Engineer: The target is an HPt domain-containing protein from Lunatimonas, possibly just one domain of it: MESIGRHIDYDKVEEMVEGDEEFRTQLFQAIQVAIRELQDTYAKGIMLKDMDMIRQARHKIKPTLFLFGLETLNRTLSDGKRLMSAGGMDQDFSDHLRSFMGVINELQEELEKFV

The starting binder is a nanobody, numbered sequentially along its chain: QVQLVESGGGLVQAGGSLRLSCAVSGRTSGLRTSGWFRQAPGKEREFVAGINRSGSETYVADSAKGRFTISRDNAKNSVYLQMDSLKPEDTALYYCAAAYSSDWIGVDTDILYAYWGQGTQVTVSS

In silico complex, binder last:
């Protein structure tokens, strides 16, 4: 396995799979599904100014962030949380959404290598 | 990596037709949405049409409804824009784009698209 990833902590992945190639593939597929769901729900929440949708998306992805060491995505979501807590949903979130989608697209490209 | 290459642009008289093609290559299995955008001189880039992976759902901007049709041929890894009843106002650089997102509310939002072609020029003369 190539360890050139920008977002995934591959030491954590290998700790879980312990060399089982089929389980590794299943695990990367599960991450891919979770990230796609986050992408769709979080972006839609920002576009609709729906704080409940955003909070649910943030909450649902937390185990994935921790288990796979997704530090950049975690920081990006934390930045969004601070912006939303400070100024509510009546702000312009274009720059944040652009940053979030940049991270998501990079992560999706990284995941494509292993599924 | 993913690459998109547009073709089919050119000069056409008003009322005419053109068919644009977008060849998609690379690791494409996770891409869920393809779209066409255009940018006229001095204007912001704008959405033209989008299509899902299977081709079963399409969305066309109001400015192009009834005149433009988006389609795809997955065997050729290609996305097409059929442009009929062309007007001088359709003159623009046309870009193909692809996204991992399948959220139709954002289909017309350029920042959701991960990959972009270099564009093909369409010029409609009166």
């Amino acid at each position: 396995m190539e360890s050139i990833g920008r977002h995934i902590d591959y030491d954590k992945v290998e700790e879980m799979v312990e060399g089982d190639e089929e389980f590794r593939t299943q695990l990367f597929q599960a991450i891919q599904v979770a990230i796609r769901e986050l992408q769709d729900t979080y972006a839609k929440g920002i576009m609709l100014k729906d704080m409940d949708m955003i909070r649910q998306a943030r909450h649902k992805i937390k185990p994935t962030l921790f288990l796979f060491g997704l530090e950049t995505l975690n920081r990006t979501l934390s930045d969004g949380k601070r912006l939303m807590s400070a100024g509510g949903m009546d702000q312009d979130f274009s720059d944040h959404l652009r940053s979030f989608m940049g991270v998501i697209n990079e992560l999706q490209e990284e995941l494509e290598k292993f599924v | 990596q993913v690459q998109l290459v547009e073709s089919g642009g050119g000069l056409v008289q008003a009322g005419g037709s053109l068919r644009l093609s977008c060849a998609v290559s690379g690791r494409t299995s996770g891409l869920r949405t393809s779209g066409w955008f255009r940018q006229a001189p001095g204007k912001e880039r704008e959405f033209v049409a989008g299509i899902n992976r299977s081709g079963s759902e399409t969305y066309v901007a109001d400015s192009a409804k009834g005149r433009f049709t988006i389609s795809r041929d997955n065997a050729k890894n290609s996305v097409y824009l059929q442009m009929d009843s062309l007007k001088p106002e359709d003159t623009a650089l046309y870009y193909c784009a692809a996204a991992y997102s399948s959220d139709w509310i954002g289909v017309d939002t350029d920042i959701l698209y991960a990959y972009w072609g270099q564009g093909t020029q369409v010029t409609v003369s009166s």

How does it sit?

Analyst: It lies across a helical face. CDR3 supplies most contacts, reaching target residues from Gln39 to Leu48 and from Leu97 to Glu112, while CDR1 meets the target's Arg36, Glu112 and Lys113. All structures and binding changes here are a model's predictions, not measurements.

Engineer: In CDR3, Ala114 rests against the target's Asn105. What does A114Q do?

Analyst: The mutant is less likely to bind, by the model. It has no reliable placement, so I can only suggest that glutamine needs too much room.

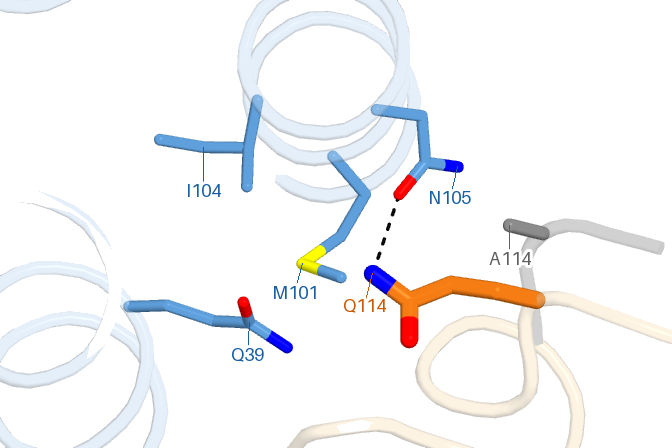
A114Q near the target's Met101 and Asn105, with the old side chain gray, the new one orange and target residues blue. Dashes in these pictures mark polar contacts in a single prediction; the text follows the consensus of the predictions, so the two can differ.

Engineer: Tyr100, also in CDR3, lies against the target's Gln108 and Glu112. What about Y100F?

Analyst: Predicted binding becomes less likely, and the pose is uncertain. Only the hydroxyl is removed, so it may matter in these polar surroundings.

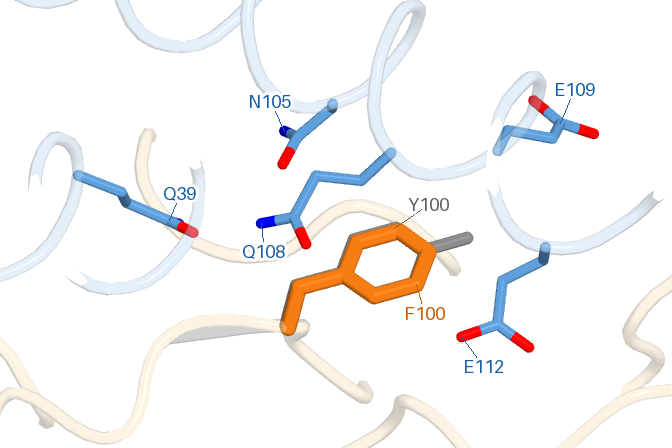
Y100F with the target's Gln108 and Glu112.

Engineer: Y115N replaces the CDR3 tyrosine touching the target's Glu109.

Analyst: The model finds that mutant far less likely to bind and cannot place it confidently. Asparagine may be too short to reach the glutamate.

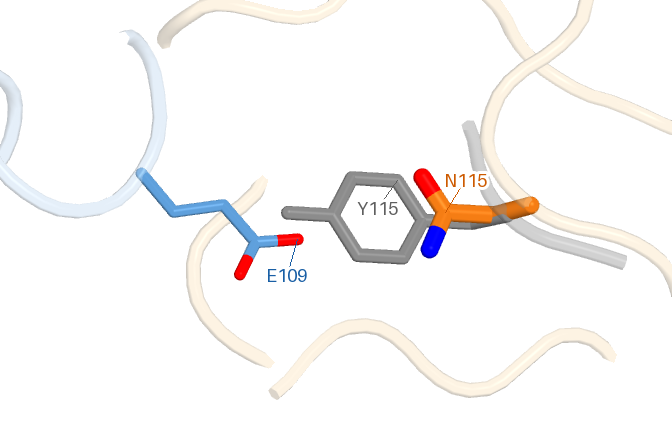
Y115N with the target's Glu109.

Engineer: In CDR1, Arg27 leans on the target's Glu112 and Lys113. How does R27I fare?

Analyst: It is about as likely to bind, by the model. Isoleucine touches only Glu112. Elsewhere, binder Ile111 gains the target's Met101, while binder Ser102 loses its hydrogen bonding to the target's Asp40. The positive charge seems dispensable, and the starting design remains the baseline.

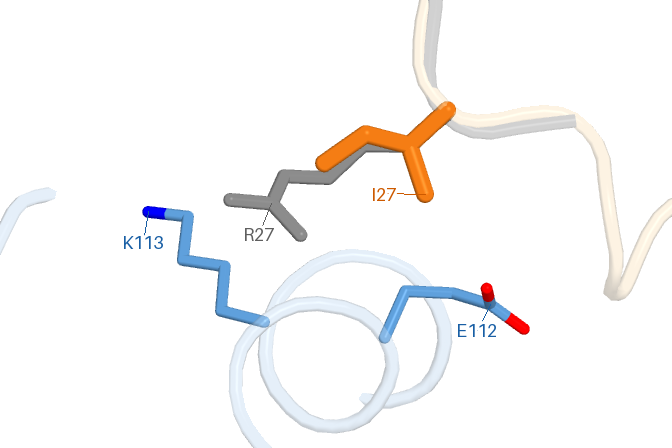
R27I with the target's Glu112 and Lys113.

Engineer: Tyr113 in CDR3 only grazes the target's Asn105. What happens with Y113Q?

Analyst: Binding is far less likely in the prediction, with no dependable pose. So faint a contact doesn't explain that; perhaps the ring supports the loop's shape.

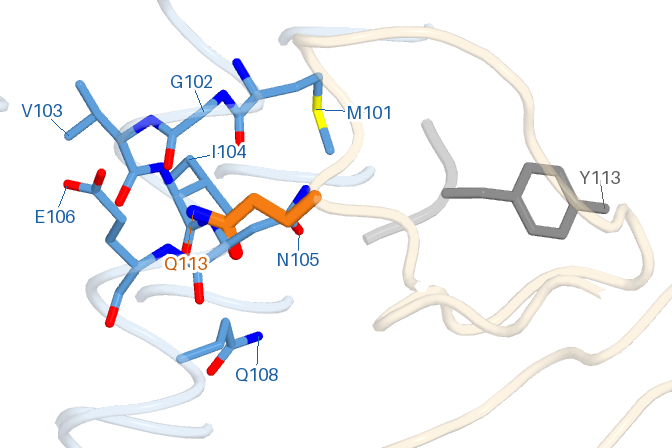
Y113Q laid onto the baseline's pose, near the target's Met101 and Asn105.

Engineer: CDR3's Ser102 hydrogen-bonds to the target's Asp40, including through the backbone. And S102L?

Analyst: By the model, it is less likely to bind, and its position is unresolved. Leucine has no hydroxyl and probably puts unwelcome hydrophobic bulk beside the carboxylate.

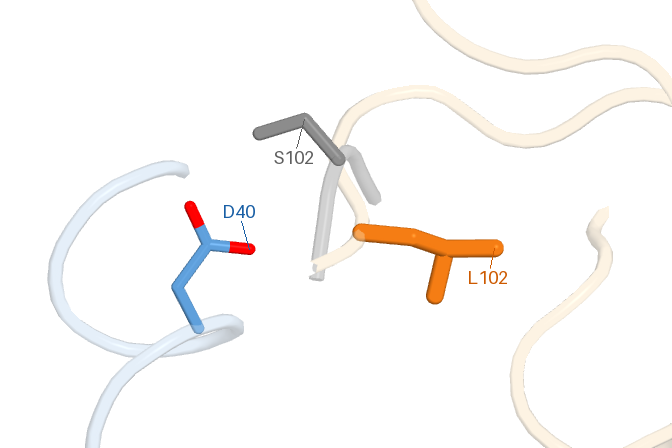
S102L with the target's Asp40.

Engineer: Ile105 in CDR3 covers the target's Lys44, Met47 and Leu48. What does I105L change?

Analyst: The predicted chance of binding hardly moves, so the baseline stays. Leucine keeps Lys44 and Leu48 but loses Met47. This patch apparently tolerates a differently branched hydrocarbon.

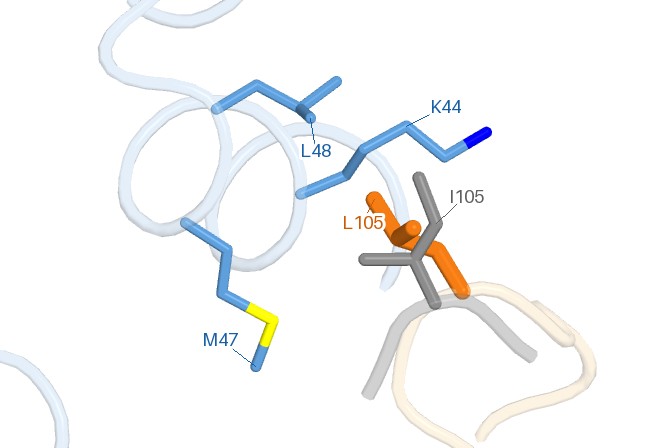
I105L with the target's Lys44, Met47 and Leu48.

Engineer: And I105Y, replacing that same isoleucine over the same patch?

Analyst: That mutant is more likely to bind, by the model, and becomes the baseline. Tyrosine contacts Lys44, Met47 and Leu48, and its broad ring may cover their hydrocarbon surfaces better. Backbone hydrogen bonds also appear from binder Ser29 to target Glu112, and from binder Gly30 and Tyr100 to target Arg36.

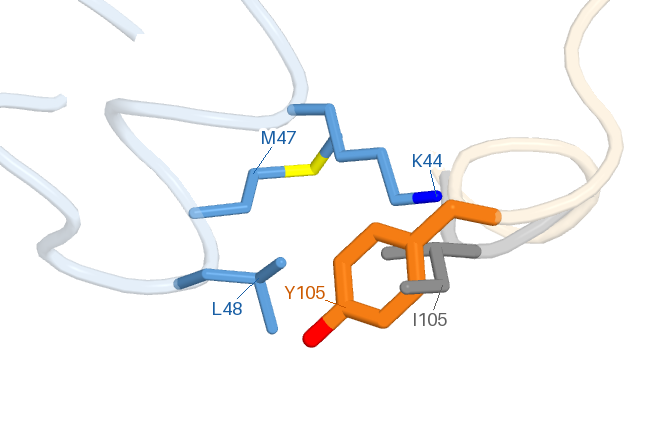
I105Y with the target's Lys44, Met47 and Leu48.

Engineer: Binder Tyr100 now has that bond to Arg36 and touches the target's Gln108. What about Y100R?

Analyst: The model makes it far less likely to bind. Arginine keeps Gln108 and forms a salt bridge with the target's Glu112, and binder Ile111 reaches target Ser94. But the Arg36 bond goes, as do hydrogen bonds from binder Ser29 to Glu112 and binder Gly30 to Arg36. The new charge pair may come at CDR1's expense.

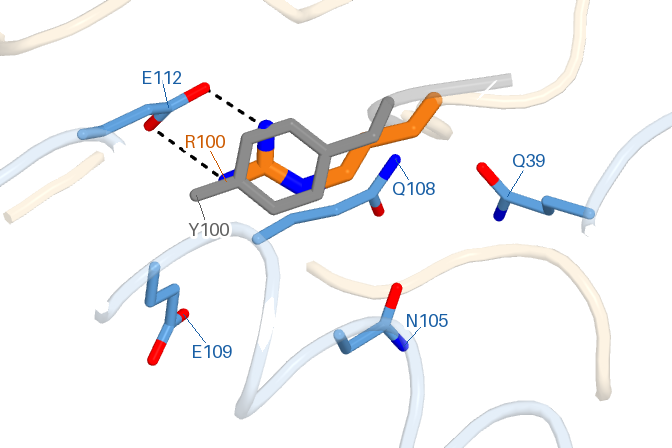
Y100R with the target's Gln108 and Glu112.

Engineer: R27D reverses the binder's charge against the target's Glu112 and Lys113. How does it do?

Analyst: It comes out far less likely to bind, without a trustworthy modelled pose. Since isoleucine is tolerated, repulsion from Glu112 is a likelier cause than losing arginine.

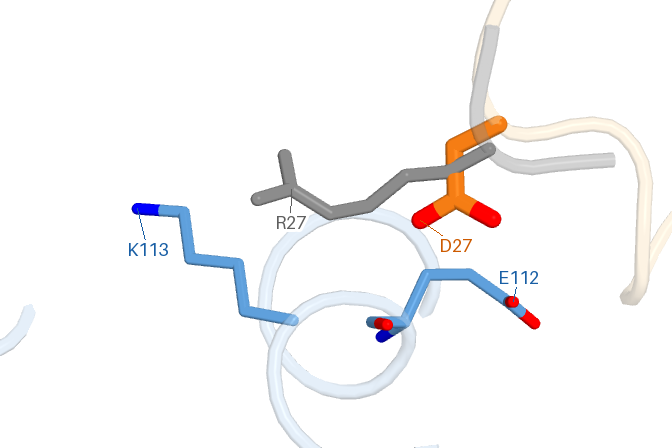
R27D with the target's Glu112 and Lys113.

Engineer: S102Y replaces the serine bonded to the target's Asp40. What follows?

Analyst: Predicted binding is far less likely, and no clear pose emerges. Tyrosine has a hydroxyl, but on a large ring. Taken with leucine, this suggests the position needs something small.

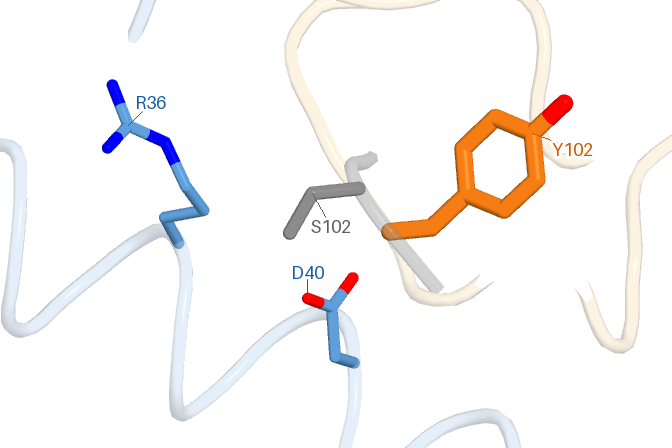
S102Y with the target's Arg36 and Asp40.

Engineer: What about Y100D, at the tyrosine that meets the target's Arg36 and Gln108?

Analyst: This mutant is far less likely to bind, by the model, and its placement is doubtful. Aspartate gives up the ring and may be repelled by the target's nearby Glu109 and Glu112.

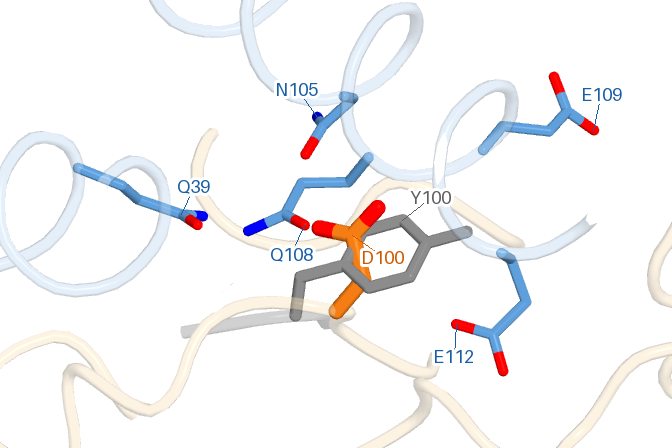
Y100D laid onto the baseline's pose, near the target's Gln108, Glu109 and Glu112.

Engineer: Ser101 in CDR3 hydrogen-bonds to the target's Asp40. What does S101Y do?

Analyst: The model rates it more likely to bind, so it joins I105Y in the baseline. The ring trades that bond for contact with the target's Gln39, Asp40 and Ala43. Binder Asp103 now touches target Lys44, and binder Leu112 touches target Met47. The wider coverage seems to outweigh losing backbone bonds from binder Ser29 to target Glu112 and binder Tyr100 to target Arg36.

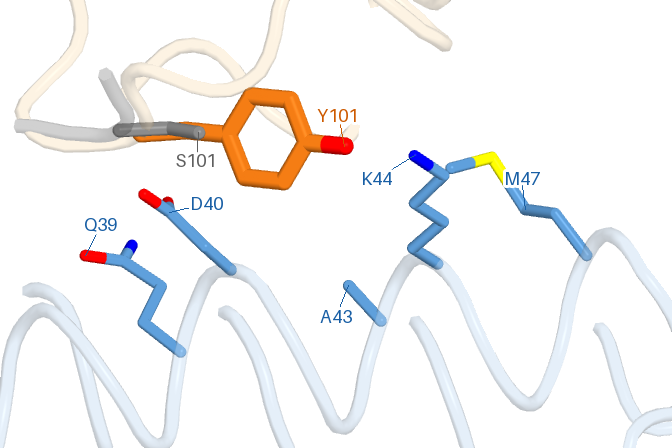
S101Y with the target's Gln39, Asp40 and Ala43.

Engineer: In this baseline, Tyr100 sits against the target's Asn105 and Gln108. How does Y100R fare here?

Analyst: Binding is less likely, by the model. Arginine keeps Gln108 and pairs with the target's Glu112. Binder Arg27 bonds to Glu112's backbone, and binder Tyr101 and Ile111 reach target Met47 and Ser94, respectively. Yet CDR1 loses contacts: Arg27 with target Lys113, Ser29 with Glu112, and Gly30 with target Arg36. Again, the salt bridge seems to unsettle that loop.

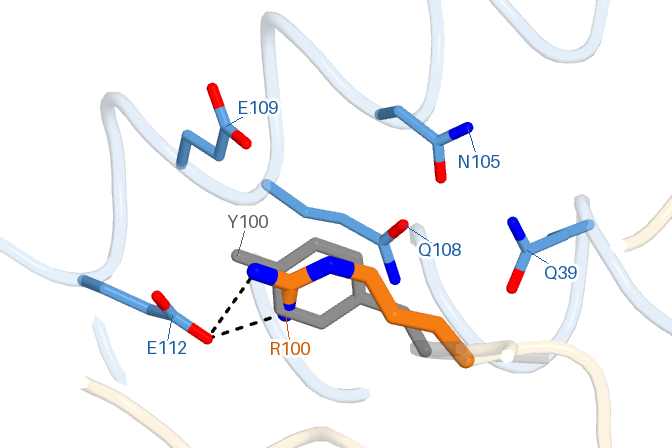
Y100R with the target's Asn105, Gln108 and Glu112.

Engineer: CDR1's Arg32 lies close to the target's Arg36, positive beside positive. And R32Q?

Analyst: The model sees it as about equally likely to bind, leaving the baseline alone. Glutamine rests against Arg36 without the repulsion, but binder Gly30 loses its backbone bond to that arginine. The effects may cancel.

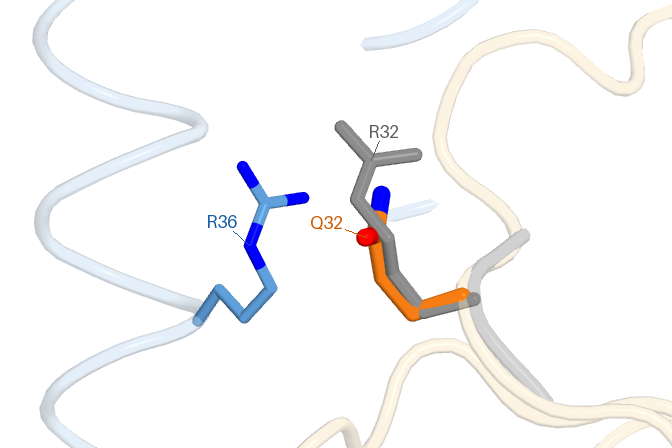
R32Q with the target's Arg36.

Engineer: Binder Tyr115 now both touches and hydrogen-bonds to the target's Glu109. What about Y115R?

Analyst: The likelihood of binding is essentially unchanged in the model, so tyrosine stays. Arginine makes a salt bridge with Glu109, which binder Tyr100 now touches too. Unlike asparagine, both tyrosine and arginine offer a far-reaching hydrogen-bond donor, which may be what counts.

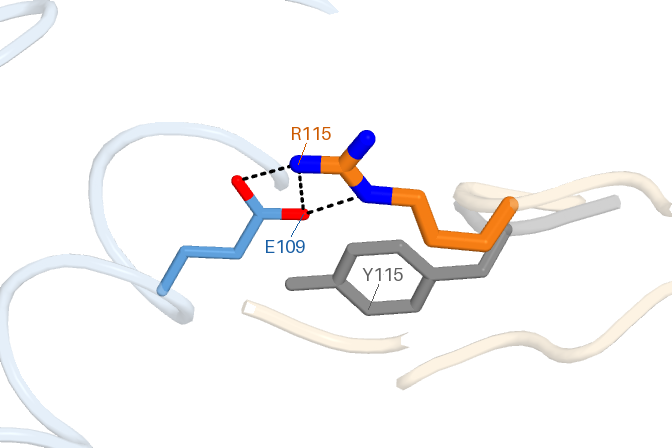
Y115R with the target's Glu109.

Engineer: Thr109 in CDR3 touches the target's Met47. What does T109N do?

Analyst: It is more likely to bind, by the model, and is carried into the baseline. Asparagine touches the same methionine, so the contacts don't explain the gain.

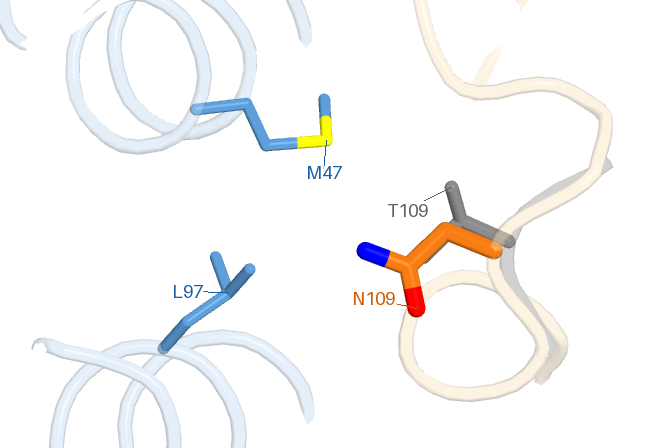
T109N with the target's Met47 and Leu97.

Engineer: Binder Tyr101 spans the target's Gln39, Asp40 and Ala43. How about Y101T?

Analyst: The prediction makes this mutant far less likely to bind. Threonine hydrogen-bonds to Asp40, as serine does, but the ring's coverage disappears. Binder Asp103 also loses target Lys44, and binder Leu112 loses target Met47. That supports broad contact mattering more here than the hydrogen bond.

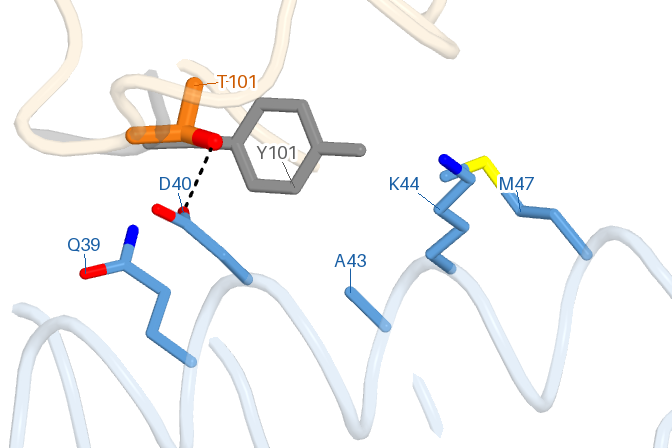
Y101T with the target's Gln39, Asp40 and Ala43.

Engineer: Which design is best overall?

Analyst: S101Y/I105Y/T109N is far more likely to bind than the start, by the model, and its predicted interface is confident. Its sequence is: QVQLVESGGGLVQAGGSLRLSCAVSGRTSGLRTSGWFRQAPGKEREFVAGINRSGSETYVADSAKGRFTISRDNAKNSVYLQMDSLKPEDTALYYCAAAYYSDWYGVDNDILYAYWGQGTQVTVSS

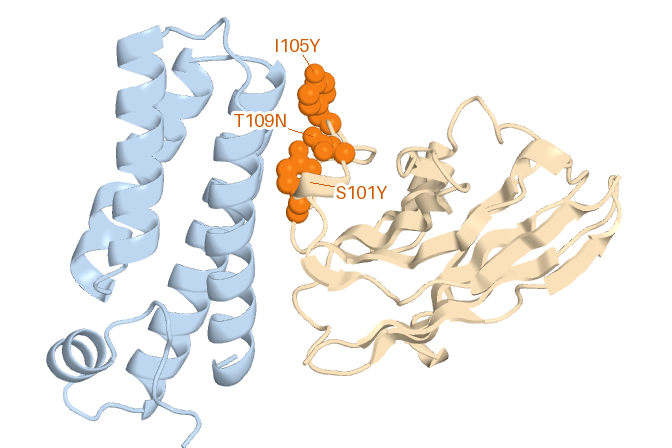
The final complex, with the target pale blue, the binder pale orange and side chains differing from the start as orange spheres.

Engineer: So what does this target want from a binder?

Analyst: The predictions favor broad CDR3 coverage, with tyrosine at binder position 101 over the target's Gln39, Asp40 and Ala43, and at binder position 105 over its Lys44, Met47 and Leu48. Between them, binder Ser102 bonds to Asp40 and binder Asp103 forms a salt bridge with Lys44. The binder's Ile111 and Leu112 add hydrophobic contact around the target's Met101.

Elsewhere on the binder, they favor asparagine over threonine at 109, tyrosine at 100 and 113, alanine over glutamine at 114, and a long donor at 115 facing the target's Glu109. They disfavor bulk at 102, a small side chain at 101, aspartate at 27 or 100, and arginine at 100, whose salt bridge with the target's Glu112 comes with lost CDR1 hydrogen bonds.